Scientist: How does an antibody cover a site where greasy side chains sit among charged groups and exposed backbone? The target is a SitI3 family protein from Paenibacillus.

Target: MRIDETIGQLGFSIALIDTSDNPFGYESKFLSSDFKYNQSLNFRLDNDWDSIEGTKNILMVVFDIIDSTDSNFLFLHNDNECFYRVGGFLKINNEEGFWNRAEYRTFIETRDYQEMQ

Starting antibody: VH: EVQLVESGGGLVQPGGSLRLSCAASEFTVNDYLISWVRQAPGKGLEWVSVIWPDGDTNYADSVKGRFTISRDSSKNTLYLQMNSLRAEDTAVYYCARPSDVPGFEYWGQGTLVTVSS VL: DIQMTQPPSPLFASVGDRVTITCRASQSIRTELAWYQQKPGKAPKLLIYKASKLQSGVPSRFSGSGSETEFTLTISSLQPDDFATYYCQQSKKPPFTFGQGTKVEIK

The two are predicted to dock like this:
């Protein structure tokens, strides 16, 4: 596990966790079965930063990672399942209004996505 | 290897009903989007329906209100309930899913539905 | 809905020819387009995804290009195994519509 000190300049710390031995995955409220994953990327906002700007910087990193691979993803913000990608299809969840904020919505507007119904 | 096997096709009269099955192996049916695609004899491919990992569904206009896509995780099987069948629903019906990229990599061999008096 | 149009079928060609098959979308689909090959009595086979990316196990004589509304599948040197029907499909959003198909037949 490694903490990236350069990313700390963006108002958050990051940890990468190998979860290859987890047989159960994440118990999703919205997906029909548990989300299986072999890695978890955990972000924690710096208390001294504006939370909106810190979250925006997290999303910048998250979407850079997403653009670099074909892998399946589930993104959580404080237990809100904000989006997933499965089979190359991006689907967003706006039930709690996460994407109503313009600072966050810009990250999906340049991409093909469907919204959960 | 990922496999999809359709069954349940047959001869049915107009206005009748039929339920198709798509048995999945080597993956859990709830973990991927899976589509039904049909092909009338001597004609082209027509996308029919999809079910998403979150349970959302979409339908082609030609079948909306008459067909219902569903799945049963205990049997690892996708279904297409077809009601109010018409002659133009005569086709070979395939189930298909993507790999990790957009595009349907995996197909069954199809099951024939004939709607005729 | 997004309509996918392929030119009239069939397309006649000889072994060794460079074959191009076109597909037009009624609105921009960026690069969210797949190409399939289908032979009689068989399920379709995925050749190309995201307009230009070659699926694993597909011969390198197949290539795809285009974006937005105009797309092309190219077979650089047609082989006997390539006489088949070719479909485009938009993968941007449901309904995931197919083109009408272009049958490649021997001249």
């Amino acid at each position: 596990m490694r903490i990236d000190e350069t990313i700390g300049q963006l108002g958050f710390s990051i940890a990468l966790i190998d979860t290859s031995d987890n047989p159960f995955g994440y118990e999703s409220k919205f997906l029909s079965s548990d989300f299986k994953y072999n890695q978890s990327l955990n972000f924690r906002l710096d208390n001294d930063w504006d939370s909106i700007e810190g979250t925006k910087n997290i999303l910048m990193v998250v979407f850079d990672i997403i653009d670099s691979t074909d892998s399946n993803f589930l993104f959580l913000h404080n237990d809100n399942e904000c989006f997933y990608r499965v089979g190359g299809f991006l689907k967003i969840n706006n039930e709690e209004g996460f994407w109503n904020r313009a600072e966050y919505r810009t990250f999906i507007e340049t991409r093909d996505y469907q919204e959960m119904q | 290897e990922v496999q999809l096997v359709e069954s349940g096709g047959g001869l049915v009269q107009p206005g009748g009903s039929l339920r198709l099955s798509c048995a999945a192996s080597e993956f859990t049916v709830n973990d991927y989007l899976i589509s039904w695609v049909r092909q009338a004899p001597g004609k082209g491919l027509e996308w029919v329906s999809v079910i998403w990992p979150d349970g959302d569904t979409n339908y082609a206009d030609s079948v909306k209100g008459r067909f219902t896509i569903s799945r049963d995780s205990s049997k690892n099987t996708l279904y297409l309930q077809m009601n109010s069948l018409r002659a133009e629903d005569t086709a070979v019906y395939y189930c298909a899913r993507p790999s990790d990229v957009p595009g349907f990599e995996y197909w069954g061999q199809g099951t024939l539905v004939t709607v005729s008096s | 809905d997004i309509q996918m149009t392929q030119p009239p079928s069939p397309l006649f060609a000889s072994v060794g020819d460079r074959v191009t098959i076109t597909c037009r979308a009624s609105q921009s689909i960026r690069t969210e387009l797949a190409w399939y090959q289908q032979k009689p009595g068989k399920a379709p086979k995925l050749l190309i995804y995201k307009a230009s990316k070659l699926q694993s196990g597909v011969p390198s004589r197949f290539s795809g290009s285009g974006s937005e509304t105009e797309f092309t599948l190219t077979i650089s040197s047609l082989q006997p195994d390539d006489f088949a029907t070719y479909y485009c499909q938009q993968s941007k959003k449901p309904p995931f519509t197919f083109g009408q198909g272009t049958k490649v037949e021997i001249k």

Colleague: It has to bury the nonpolar surface while giving polar groups partners. Here the heavy chain (HC) meets target V86, F89 and K91, while the light chain (LC) reaches target D112. Numbering is sequential along each chain, and residues without a chain label are the target's. All structures and outcomes here are computed, not measured.

Scientist: What does HC P102F do in CDR-H3?

Colleague: It is predicted to be damaging. Proline rests against G88 and F89, whereas phenylalanine keeps only F89, and the backbone hydrogen bond between HC D100 and G88 disappears. The larger ring may unsettle the loop.

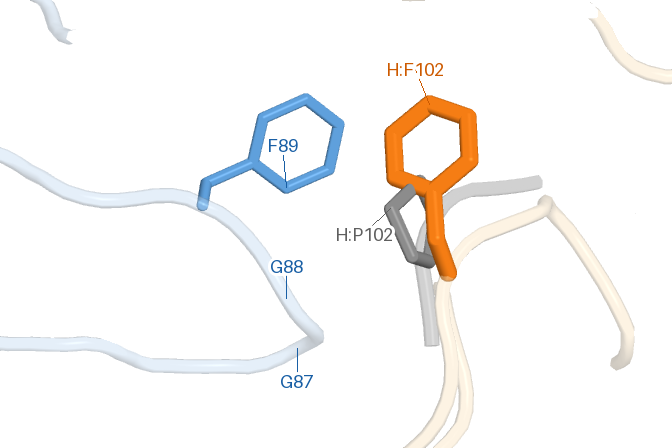
HC P102F near G87, G88 and F89, with the old side chain gray, the new one orange and target residues blue. Only one of the repeated predictions is pictured each time, with dashes for its possible hydrogen bonds; the text follows the consensus of the predictions, so the two can differ.

Scientist: And HC P102L?

Colleague: Also damaging in the prediction, with no reliable placement of the complex. Both replacements suggest that proline's compact, rigid ring suits this spot.

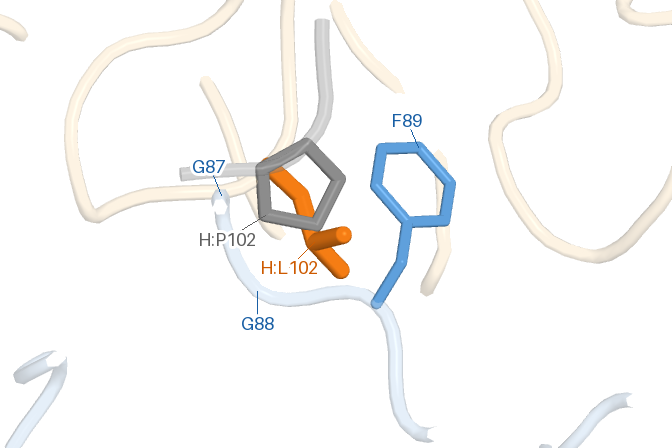
HC P102L near G87, G88 and F89.

Scientist: What about HC S99D + LC P94T?

Colleague: The pair is predicted to be tolerated, with no gain. HC position 99 only grazes G87 either way, and the LC threonine has less contact with Q114 than proline does. The parent, our best design so far, stays.

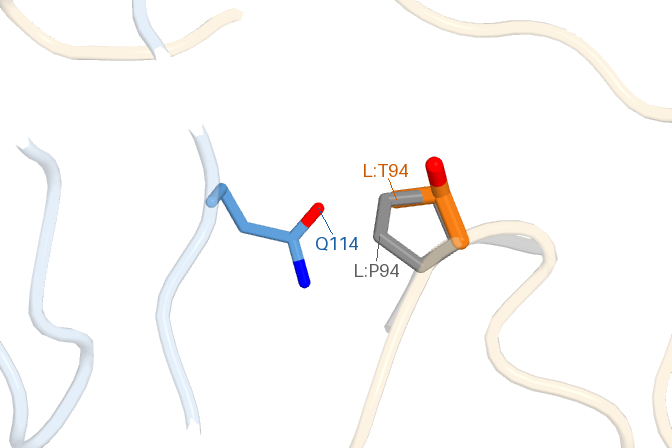
LC P94T beside Q114.

Scientist: How does HC N30H fare in CDR-H1?

Colleague: It comes out neutral. Histidine lies against S32 as asparagine does, although HC P102 loses touch with G88.

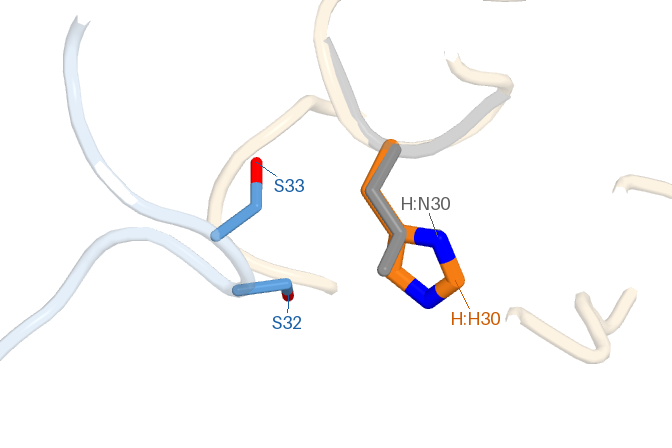
HC N30H near S32 and S33.

Scientist: Does reversing a charge with HC D100K matter?

Colleague: The prediction is essentially unchanged. Both residues hydrogen-bond to G88 backbone to backbone, which needs no particular side chain.

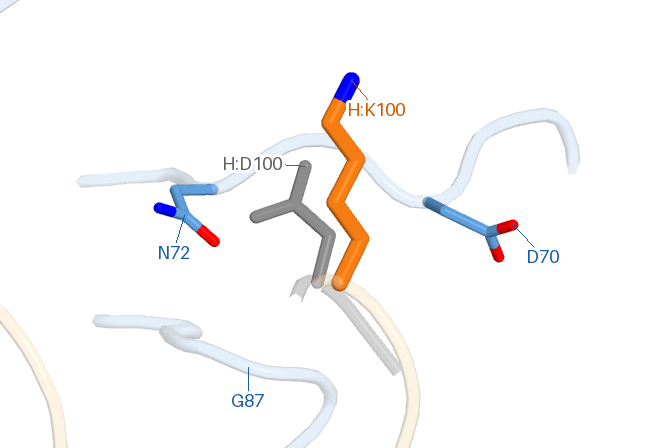
HC D100K near D70, N72 and G87.

Scientist: And HC Y32I?

Colleague: That substitution is predicted to be advantageous, and the candidate becomes the parent. Both residues contact V86, but a branched aliphatic group may fit that valine better. LC R30 also gains a hydrogen bond to the R111 backbone.

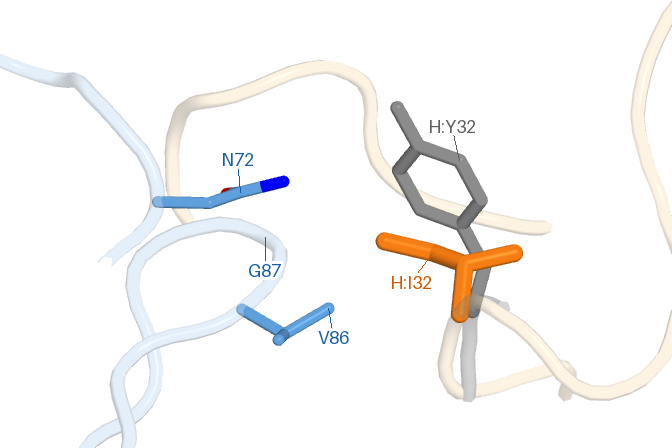
HC Y32I near N72, V86 and G87.

Scientist: What happens with HC D56Y + G103V?

Colleague: Severe damage is predicted, and the complex has no dependable pose. HC D56 in the parent makes a salt bridge with K91 and a hydrogen bond to the Q117 backbone, and tyrosine cannot supply its charge. HC G103 has no steady target contact, but valine could strain CDR-H3. Either substitution might be responsible.

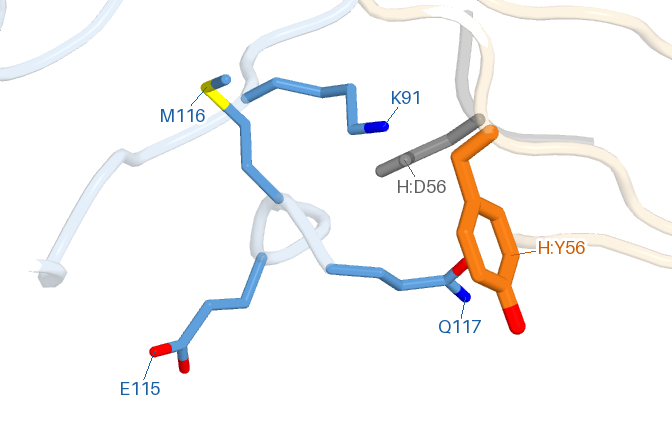
HC D56Y, laid onto the parent's pose, near K91, E115, M116 and Q117.

Scientist: How about HC P53I + LC K92S?

Colleague: Together they are predicted to be advantageous, and both carry forward. The isoleucine in CDR-H2 keeps proline's backbone hydrogen bonds to S32 and its contacts with Y84 and V86, and also reaches L31. The serine in CDR-L3 trades a salt bridge with D112 for a hydrogen bond, and its backbone bonds to Q114. LC R30 loses its new bond to R111. Fuller hydrophobic packing may help, but the credit cannot be divided.

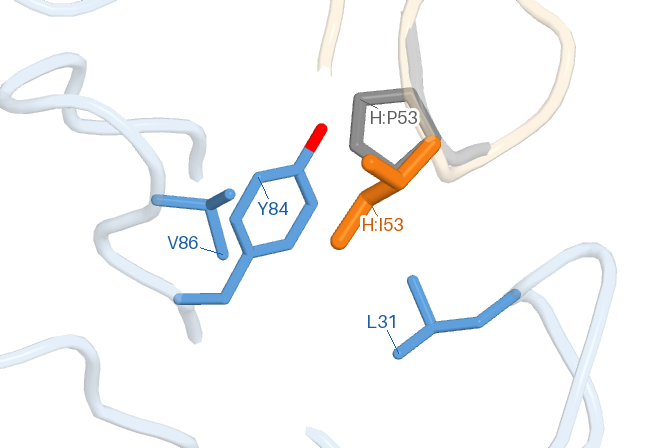
HC P53I near L31, Y84 and V86.

Scientist: What does LC E32G do in CDR-L1?

Colleague: An advantage is predicted, making this the new parent. Glutamate presses a negative charge against D112, while glycine hardly reaches it. Relief of that repulsion is the likely reason.

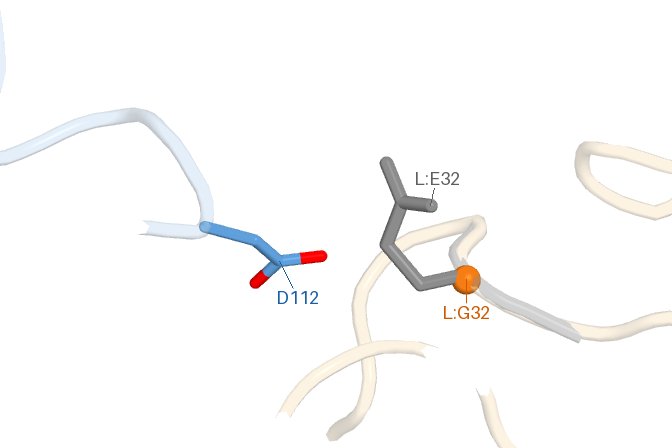
LC E32G beside D112.

Scientist: And HC D54N?

Colleague: It is predicted to be severely damaging. Aspartate forms a salt bridge with K91, hydrogen-bonds to Y84 and lies against M116. Asparagine gives these up and touches L31 instead, while LC K50 ends up near the like-charged R85. Since the side chains are similar in size, the charge probably anchors this loop.

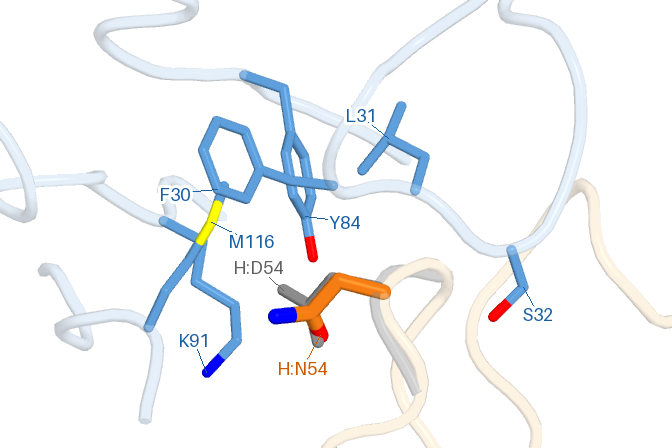
HC D54N near L31, Y84, K91 and M116.

Scientist: What about HC I53W?

Colleague: The predicted effect is damaging. Tryptophan extends the contacts to F89 and K91 but loses the backbone hydrogen bonds to S32. The bonds from HC D54 to Y84 and framework HC R71 to S32 also go, though HC N30 gains one to S32. Its bulk seems to disturb the polar network.

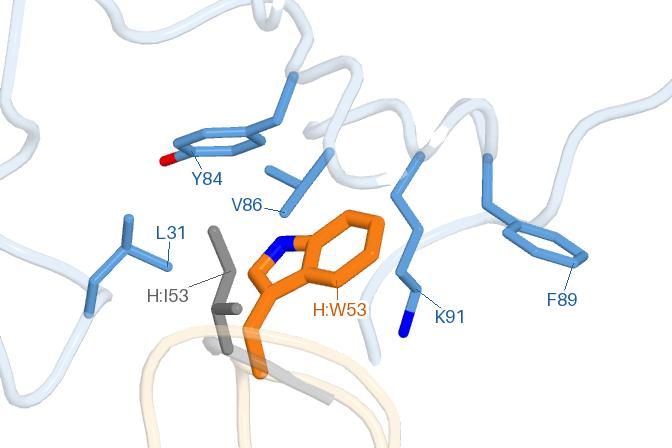
HC I53W near L31, Y84, V86, F89 and K91.

Scientist: And HC N30D?

Colleague: It is predicted to be tolerated, without benefit. Aspartate touches S32 just as asparagine and histidine do, so this position looks permissive.

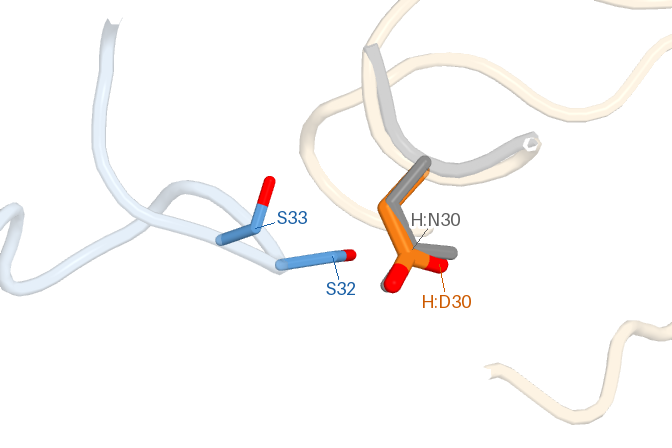
HC N30D near S32 and S33.

Scientist: How does HC L33R fare?

Colleague: The prediction is severely damaging, with no trustworthy arrangement of the complex. Leucine sits against F89, and a long, charged arginine is probably hard to accommodate in that nonpolar contact.

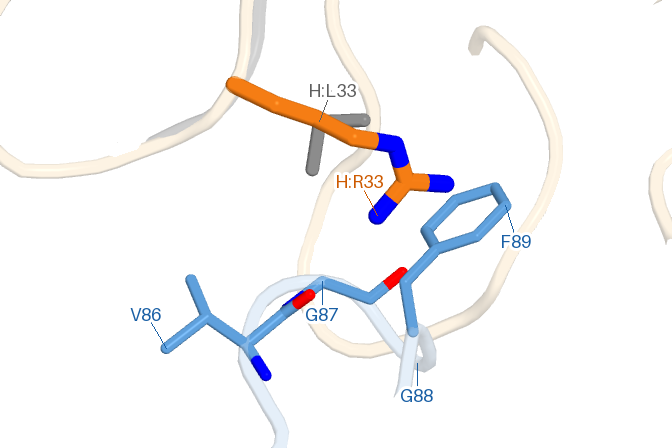
HC L33R, laid onto the parent's pose, near V86, G87, G88 and F89.

Scientist: What of HC D31V + LC P94D?

Colleague: This candidate is predicted to be damaging. Valine loses the hydrogen bond to S33 and only brushes S33 and V86. The LC aspartate replaces proline's packing with hydrogen bonds to Q114. The S33 loss may outweigh that gain, but neither substitution is tested alone.

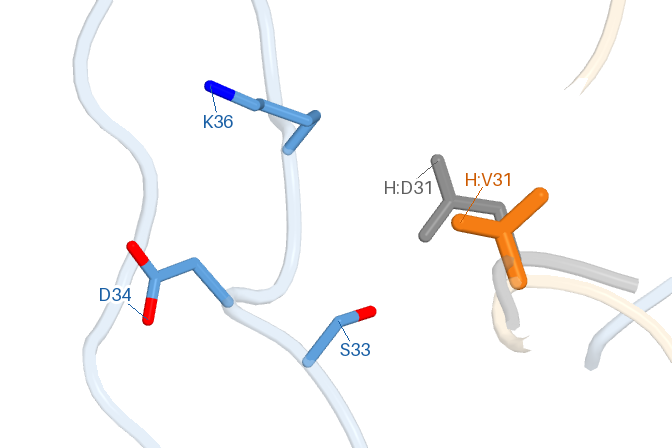
HC D31V near S33, D34 and K36.

Scientist: And HC I53V + LC S92K?

Colleague: Damage is predicted for this pair. Valine keeps the S32 bonds but falls short of L31. Lysine restores the D112 salt bridge, while LC R30 loses contact with R111. This fits a preference for isoleucine, serine or both, without separating them.

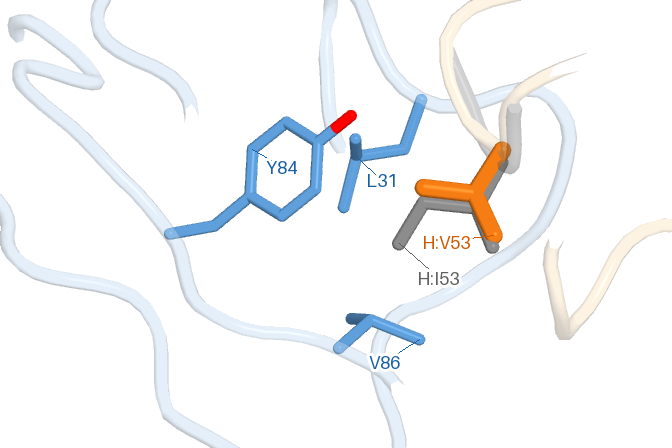
HC I53V near L31, Y84 and V86.

Scientist: What does HC V101H do?

Colleague: It is predicted to be tolerated and leaves the parent in place. Valine contacts D70, whereas histidine only skims G87 and G88, so that contact appears dispensable.

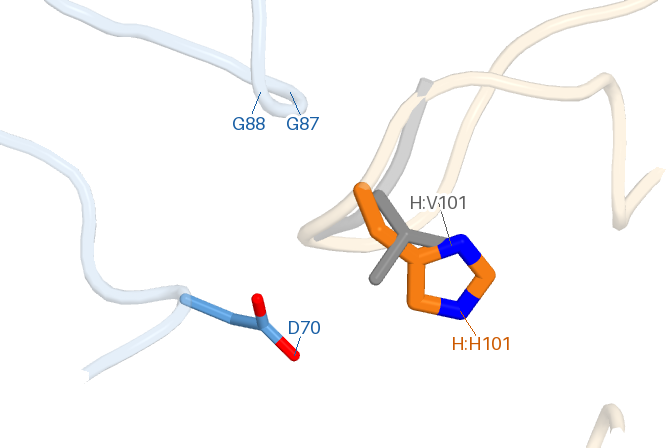
HC V101H near D70, G87 and G88.

Scientist: Which design is best overall?

Colleague: The one carrying HC Y32I + P53I and LC E32G + K92S. It is predicted to be far better than the start, with a confidently modelled interface.

Final antibody: VH: EVQLVESGGGLVQPGGSLRLSCAASEFTVNDILISWVRQAPGKGLEWVSVIWIDGDTNYADSVKGRFTISRDSSKNTLYLQMNSLRAEDTAVYYCARPSDVPGFEYWGQGTLVTVSS VL: DIQMTQPPSPLFASVGDRVTITCRASQSIRTGLAWYQQKPGKAPKLLIYKASKLQSGVPSRFSGSGSETEFTLTISSLQPDDFATYYCQQSSKPPFTFGQGTKVEIK

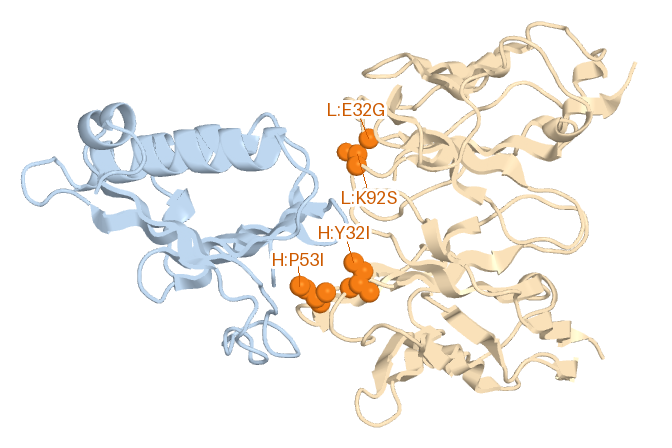
The final complex, with the target pale blue, the binder pale orange and side chains that differ from the start as orange spheres.

Scientist: So what does this target want from a binder?

Colleague: The predictions favor nonpolar side chains of the right size over L31, Y84, V86 and F89: isoleucine at HC 32, leucine at HC 33, proline at HC 102 and probably isoleucine at HC 53. HC W52 and LC F96 also cover F89, though neither is varied.

Around that core, they favor aspartate at HC 54 facing K91 and Y84, probably another at HC 56, and preserved hydrogen bonds to S32 and S33. Near D112, they favor glycine at LC 32, alongside the LC R30 salt bridge and perhaps serine at LC 92. HC 30, 100 and 101 look more forgiving.

They disfavor an acid beside D112, loss of the HC D54 charge, arginine at HC 33, tryptophan at HC 53 and larger side chains at HC 102.